The target was a Rap1a immunity protein domain-containing protein from Mesorhizobium, possibly just one domain of it. Its site was mostly helical, with small and hydrophobic side chains flanked by charged ones.

Target sequence: MKSFLISLLISTSFATGVHADTDMGRIKFTVAMLADVPILGDTCSVPAEKKAAASAMLYGIIEVHPDFAYIIDEVQAERLARPLTQKQETTYCPVLIRFLDSVLH

The binder was a 119-residue nanobody that started as: QVQLQESGGGLVQAGGSLRLSCAASGSNVRLNVMGWYRQAPGKLRELVAAITRSGRTFYADSVKGRFTISRDNAKNTVYLQMNSLKAEDTAVYYCNALSISETAFPFYWGQGTQVTVSS

Predicted complex (target, then binder):
């Protein structure tokens, strides 16, 4: 059930607030979005240096919250099982880029 | 408030080496990721290298094998050893630190130090 919630949050509009309103929900969401970068970064034309910065932030977070490492595995499993269509990429890639701009400064 | 102070920049011939240092002061905030960014004239600022508290490292492709990042957690200091320097490494190098909390991911920036590689 946790994997479906995380996948739904990644796949849908990030304006929904119910679980993202908690401090831990926000950190888990951030981990999920950062975990997408190794998978979809090239597809979304994320510059290589931002991919490296995103990875540094991701693993910095996991050092503080090692019990969130499962989210990386769930994102990878979801993308392998249900790859985005080209239409879905067109919708999602701007969201990922805007997210990276907001968290990586 | 965290303050980051860079040192070690300067002028060096191509093929040479420099070692940058950056010391953090002013707060008990944990600096979970420390690193270096650079900005050359007419270019966007880019990550050079980053290191976590446990020592996990991340490098830009353009510097892999030539630059080594390290940190001393007791001194809240990050270092960048730059070897085999090239003209394209000429830039202002900024120290950077990321603190990770339950509510925020604040970034801290140094003022920058110039590195100039003459050919």
């Amino acid at each position: 059930m946790k994997s479906f919630l995380i996948s739904l949050l990644i796949s849908t509009s990030f304006a929904t607030g119910v679980h993202a309103d908690t401090d831990m929900g926000r950190i888990k969401f951030t981990v999920a979005m950062l975990a997408d970068v190794p998978i979809l970064g090239d597809t979304c034309s994320v510059p290589a240096e931002k991919k490296a910065a995103a990875s540094a932030m991701l693993y910095g977070i996991i050092e503080v919250h090692p019990d969130f490492a499962y989210i990386i595995d769930e994102v990878q499993a979801e993308r392998l099982a249900r790859p985005l269509t080209q239409k879905q990429e067109t919708t999602y890639c701007p969201v990922l880029i805007r997210f990276l701009d907001s968290v990586l400064h | 408030q965290v303050q980051l102070q860079e040192s070690g920049g300067g002028l060096v011939q191509a093929g040479g080496s420099l070692r940058l240092s950056c010391a953090a002061s002013g707060s008990n905030v944990r600096l979970n990721v420390m690193g270096w960014y650079r900005q050359a004239p007419g270019k966007l600022r880019e990550l050079v290298a980053a290191i976590t508290r446990s020592g996990r490292t991340f490098y830009a492709d353009s510097v892999k094998g030539r630059f080594t990042i390290s940190r001393d957690n007791a001194k809240n200091t990050v270092y960048l050893q730059m070897n085999s320097l090239k003209a394209e490494d000429t830039a202002v190098y900024y120290c950077n630190a990321l603190s990770i909390s339950e509510t925020a991911f604040p970034f801290y920036w140094g003022q920058g130090t110039q590195v100039t590689v003459s050919s």

Numbering runs sequentially along each chain, not by an antibody scheme, and all mutations were in the nanobody. Every structure and effect described here was computed, not measured.

The starting design was the first baseline. Its CDR2 lay against target Ser55, Ala56, Tyr59 and Glu63, while CDR3 covered a hydrophobic patch around target Met57, Ile61 and Val64.

The first mutant, Ala104Gly, changed a CDR3 residue with no steady target contact. The predicted effect was positive, and it became the baseline. Glycine made no steady contact either, and binder Thr103 left target Asp23. The contacts don't explain the gain, though glycine may have let the loop settle more comfortably.

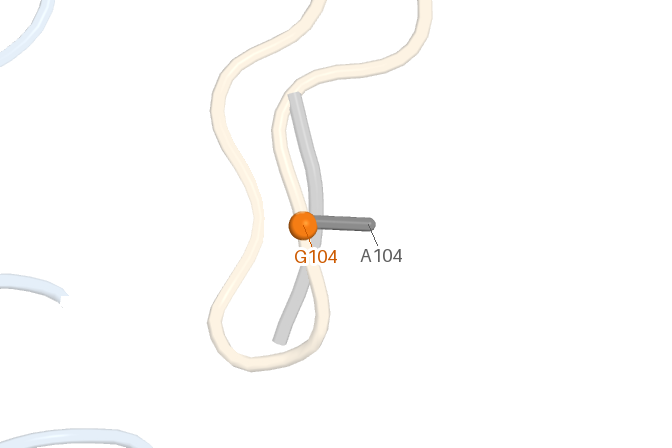
Ala104Gly, with no target residue near enough to draw; in the close-ups, the old side chain is gray, the new one orange and target residues blue. Each close-up shows one of several predicted models, with close polar atoms joined by dashes; the text follows the consensus of the predictions, so the two can differ.

Phe58Asp replaced a CDR2 ring that rested on target Ser55, Ala56 and Tyr59. It was predicted to destabilize the complex severely, and no reliable binding arrangement emerged. Burying a small, charged group where a broad hydrophobic ring had been was probably costly.

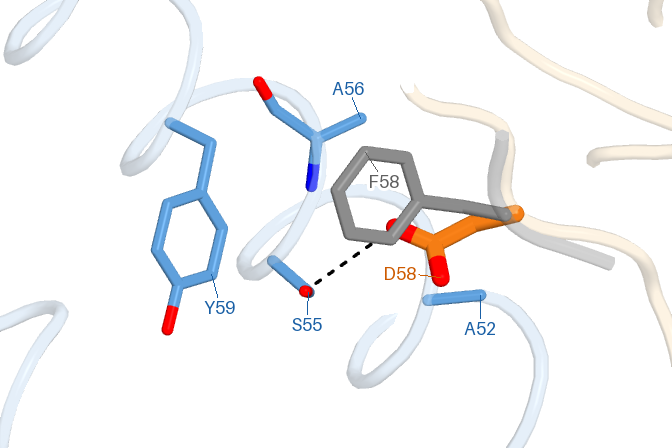
Phe58Asp beside target Ala52, Ser55, Ala56 and Tyr59.

Phe58Met/Glu102Asp changed the same ring along with a CDR3 glutamate that lay against target Met24, near the like-charged Asp23. The predicted effect was strongly negative. Methionine reached only target Ala56, aspartate merely grazed its surroundings, and binder Thr52 stopped packing against target Glu63. Thinner packing was a plausible cause, but this pair alone couldn't show which mutation mattered.

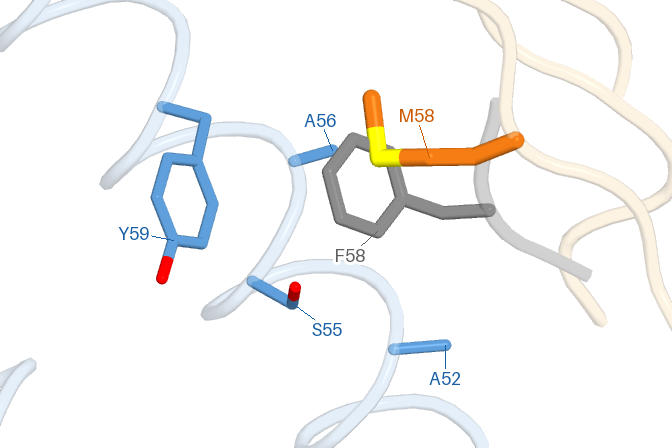
Phe58Met with target Ala52, Ser55, Ala56 and Tyr59.

Ser101Thr altered a CDR3 residue that just brushed target Ile27. This was predicted to stabilize the complex and was carried forward. Threonine touched Ile27 just as lightly, so any benefit may have come from its branched side chain steadying the loop.

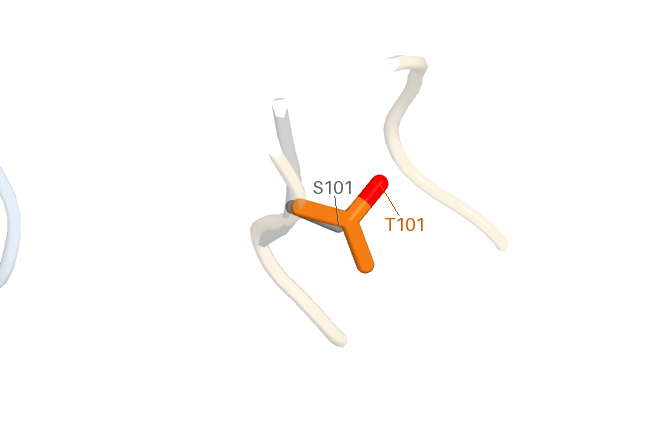
Ser101Thr, with no target residue close enough to be drawn.

In CDR1, Asn32Thr replaced a residue in faint contact with target Val64. The predicted effect was negative and large. Yet threonine packed against target Gly60 and Val64, and binder Thr103 gained a backbone hydrogen bond to target Arg26. Those additions don't account for the loss, and they show that more contacts need not mean a better design.

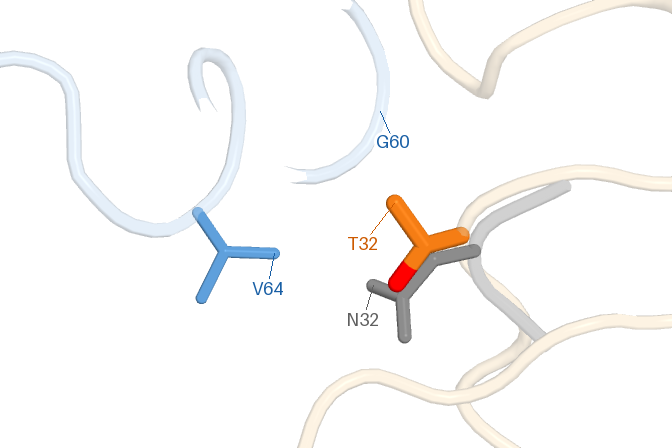
Asn32Thr near target Gly60 and Val64.

Asn32Asp/Phe107His combined another change to that asparagine with one in CDR3, where the phenylalanine by then leaned on target His105. The pair was predicted to stabilize the complex, and both mutations joined the baseline. Aspartate settled against target Val64, while histidine kept the His105 contact and hydrogen-bonded to the backbone of target Val103. Phenylalanine's ring can't form that bond, which may have contributed, but neither mutation was tested alone.

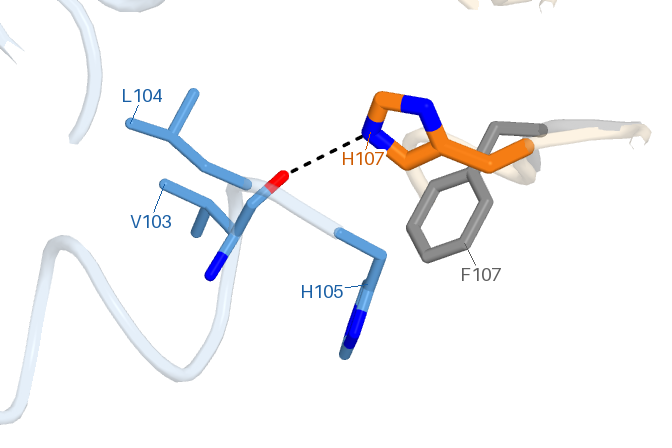
Phe107His with target Val103, Leu104 and His105.

Ser54Lys changed a CDR2 serine that hydrogen-bonded to target Glu63 through both backbone and side chain. The predicted effect was neutral, so the baseline stood. Lysine kept the backbone bond and lay against Glu63, and binder Arg53 added a backbone bond to that glutamate. These contacts may have offset the lost hydroxyl.

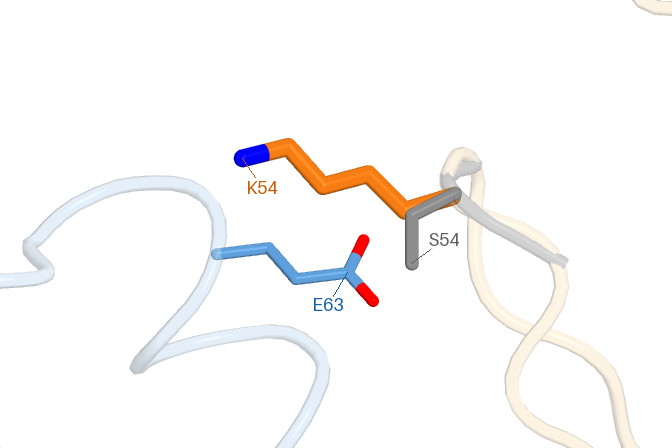
Ser54Lys next to target Glu63.

Phe58Met, this time by itself, removed the ring from target Ser55, Ala56 and Tyr59. A large destabilization was predicted. Methionine again touched only Ala56, and binder Val33 lost its own contact with that alanine. A flexible hydrophobic chain was apparently a poor substitute for a flat ring, which could have been enough to explain the earlier Phe58Met/Glu102Asp result.

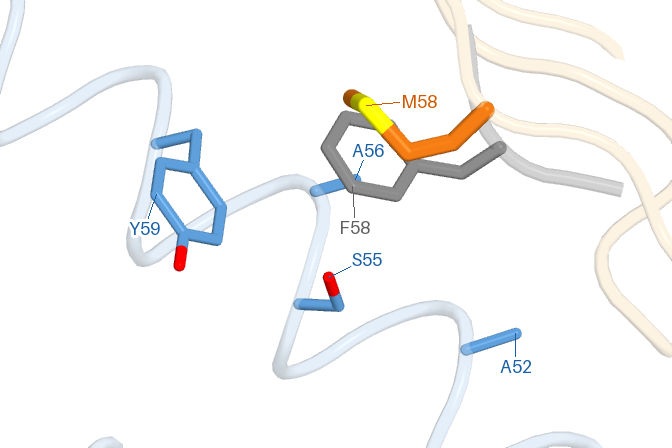
Phe58Met as a single mutation, with target Ala52, Ser55, Ala56 and Tyr59.

Phe58Leu put a branched side chain on the same patch. Its predicted effect was negative. Leucine held target Ser55 and Tyr59 but not Ala56, and binder Val33 and Leu47 came off target Ala56 and Ala53, respectively. New contacts from binder Thr52 to target Tyr59 and from binder Arg53 to target Glu63 didn't compensate. Keeping Tyr59 covered may be why leucine cost less than methionine.

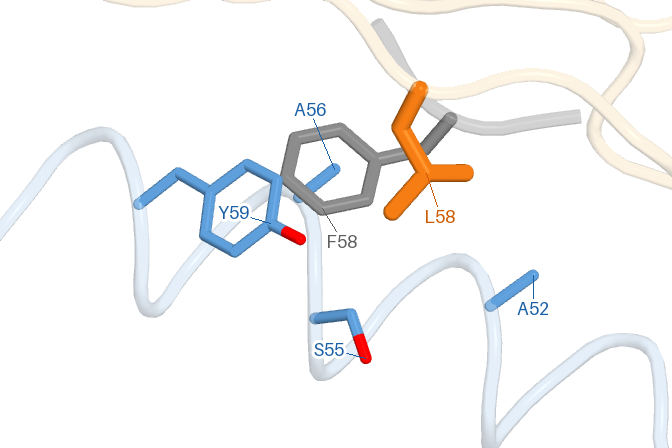
Phe58Leu against target Ala52, Ser55, Ala56 and Tyr59.

Ser54Gly removed the hydroxyl that bonded to target Glu63. Predicted stability was essentially unchanged, and serine stayed. Glycine still made the backbone hydrogen bond, suggesting that the side-chain bond added little.

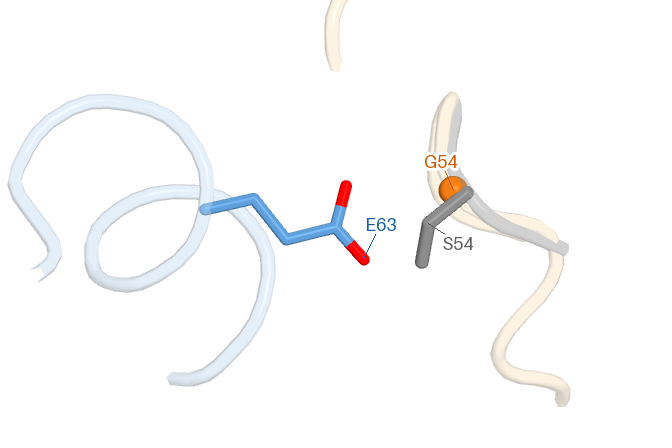
Ser54Gly beside target Glu63.

Val33Gln/Thr101Met changed a CDR1 valine resting on target Ala56 and the CDR3 threonine that skimmed target Ile27. This mutant was predicted to destabilize the complex. The nanobody docked differently, with glutamine on target Leu80 and methionine on target Tyr59 and Ile62. Either longer side chain might have been hard to fit in the original arrangement.

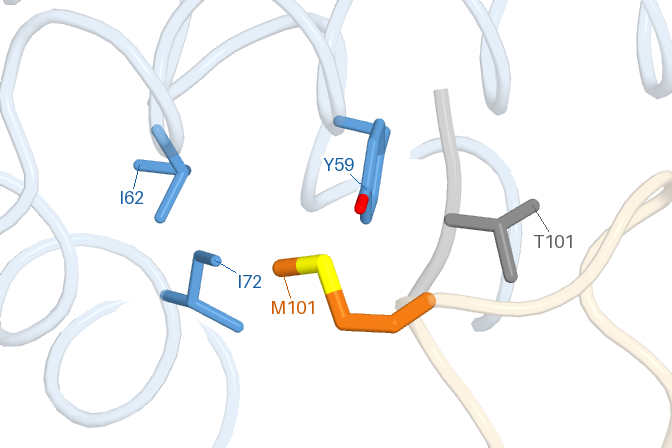
Thr101Met with target Tyr59, Ile62 and Ile72, the old binder overlaid on the new pose.

Glu102Pro replaced the CDR3 glutamate lying against target Met24. The prediction hardly moved, and the mutation wasn't kept. Proline only grazed target Asp23, Met24 and Ile27, so neither the charge nor the packing of glutamate seemed essential.

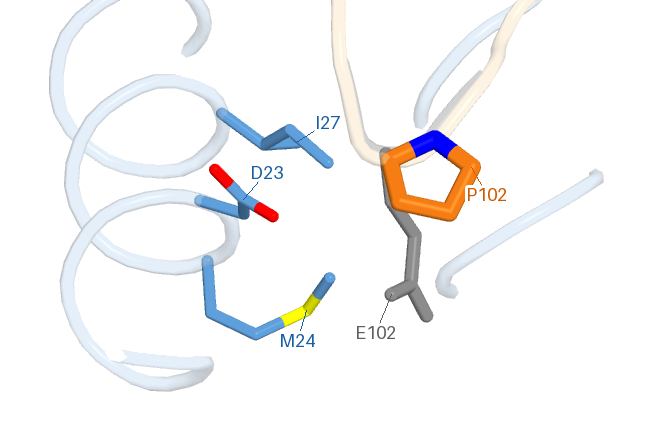
Glu102Pro near target Asp23, Met24 and Ile27.

His107Trp enlarged the ring that touched target His105 and bonded to the backbone of target Val103. The predicted effect was negligible, leaving histidine in place. Tryptophan kept both interactions and also reached target Leu104. Both rings carry an NH donor, which may have mattered more than their size.

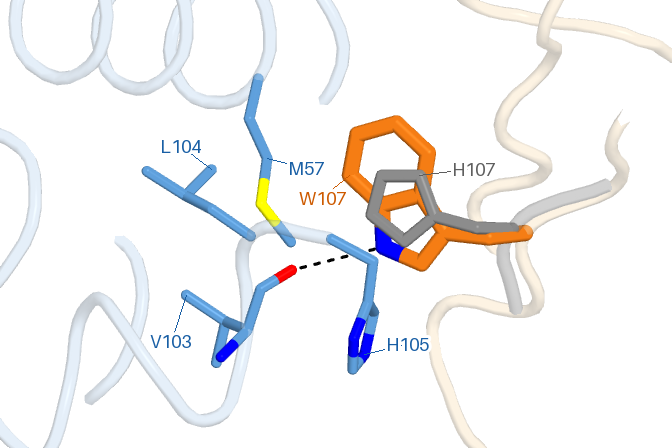
His107Trp with target Met57, Val103, Leu104 and His105.

Ser54Arg returned to the serine bonded to target Glu63. It was predicted neither to stabilize nor to destabilize the complex, and was left out. Like lysine, arginine kept the backbone bond and packed against Glu63, while binder Arg53 gained a backbone bond there. All the variants at position 54 shared that position's backbone bond, so it was probably the useful part.

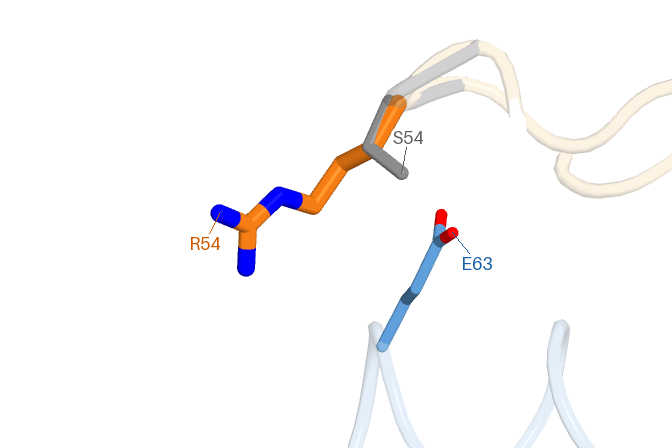
Ser54Arg alongside target Glu63.

Asp32Glu/Phe58Gly lengthened the aspartate on target Val64 and removed the ring from target Ser55, Ala56 and Tyr59. Predicted stability fell sharply. Glutamate still lay on Val64, but glycine had no steady contact. Given the other results at position 58, the missing ring was the likelier cause, although the two mutations weren't separated.

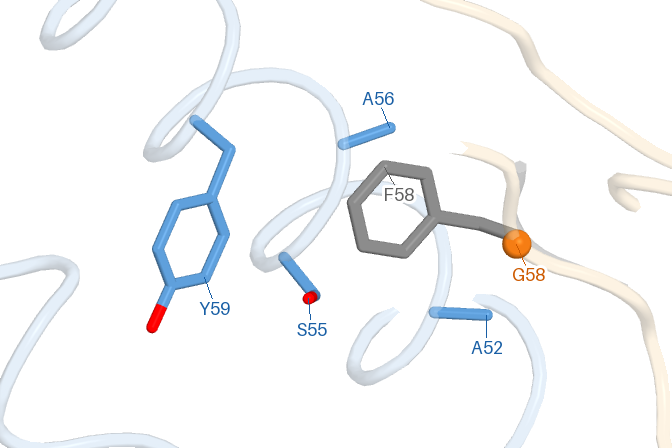
Phe58Gly with target Ala52, Ser55, Ala56 and Tyr59.

Leu98Trp enlarged a CDR3 residue packed against target Met57. Here the predicted effect was negative. Tryptophan still touched Met57, but binder Val33 lost target Ala56, suggesting that the extra bulk disturbed the neighboring fit.

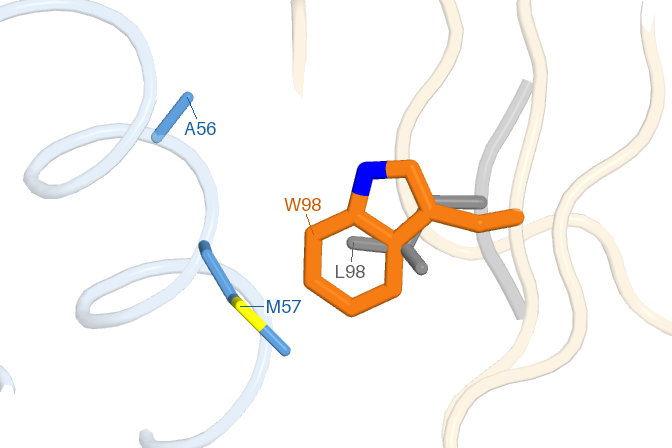
Leu98Trp beside target Ala56 and Met57.

Arg30Ile/Phe58Ile changed a CDR1 arginine that brushed target Val64, plus the ring on target Ser55, Ala56 and Tyr59. Together they were predicted to destabilize the complex. Ile30 made no steady contact, while Ile58 kept the ring's partners and added target Ala52. Binder Thr52 gained target Tyr59, but binder Val33 again lost target Ala56. Isoleucine may have matched the surface less well than a flat ring, though losing the arginine could also have contributed.

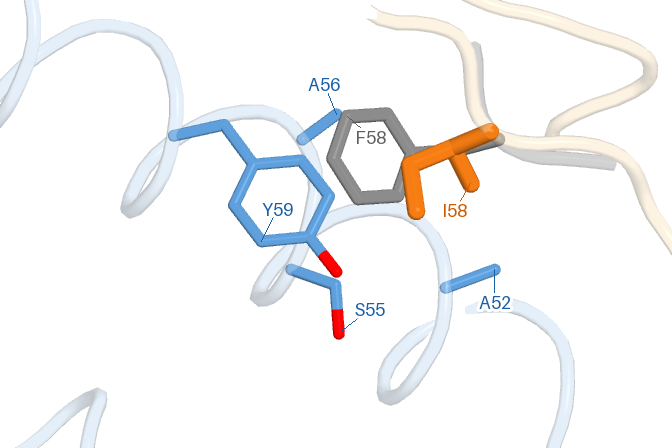
Phe58Ile with target Ala52, Ser55, Ala56 and Tyr59.

The best design overall was therefore Asn32Asp/Ser101Thr/Ala104Gly/Phe107His. It was predicted to form a much more stable complex than the starting nanobody, with a confidently modelled interface.

Final sequence: QVQLQESGGGLVQAGGSLRLSCAASGSNVRLDVMGWYRQAPGKLRELVAAITRSGRTFYADSVKGRFTISRDNAKNTVYLQMNSLKAEDTAVYYCNALSITETGFPHYWGQGTQVTVSS

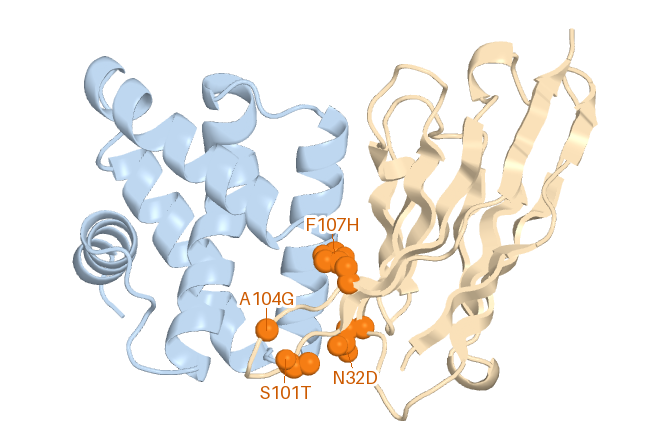
The whole final complex, with the target pale blue, the binder pale orange and side chains that differ from the start as orange spheres.

For this target, the predictions favored above all a phenylalanine at binder position 58, covering target Ser55, Ala56 and Tyr59. Every mutant that replaced it fared worse. Nearby, they favored modest hydrophobic side chains, with binder Val33 on target Ala56 and binder Leu98 on target Met57. Binder Leu47, Ile100 and Phe105 supplied further hydrophobic packing, and binder Thr52 bonded to target Glu63, but these positions were never varied.

Around that core, the predictions favored a backbone hydrogen bond from binder position 54 to target Glu63, with little preference for the side chain. They also favored binder Asp32 on target Val64 together with a ring at binder position 107 able to bond to the target's Val103 backbone, either histidine or tryptophan. In CDR3, Thr101 and Gly104 helped without making new contacts, and position 102 tolerated proline. The changes to avoid, by these predictions, were loss of the ring at 58, threonine at 32, tryptophan at 98, and glutamine at 33 combined with methionine at 101.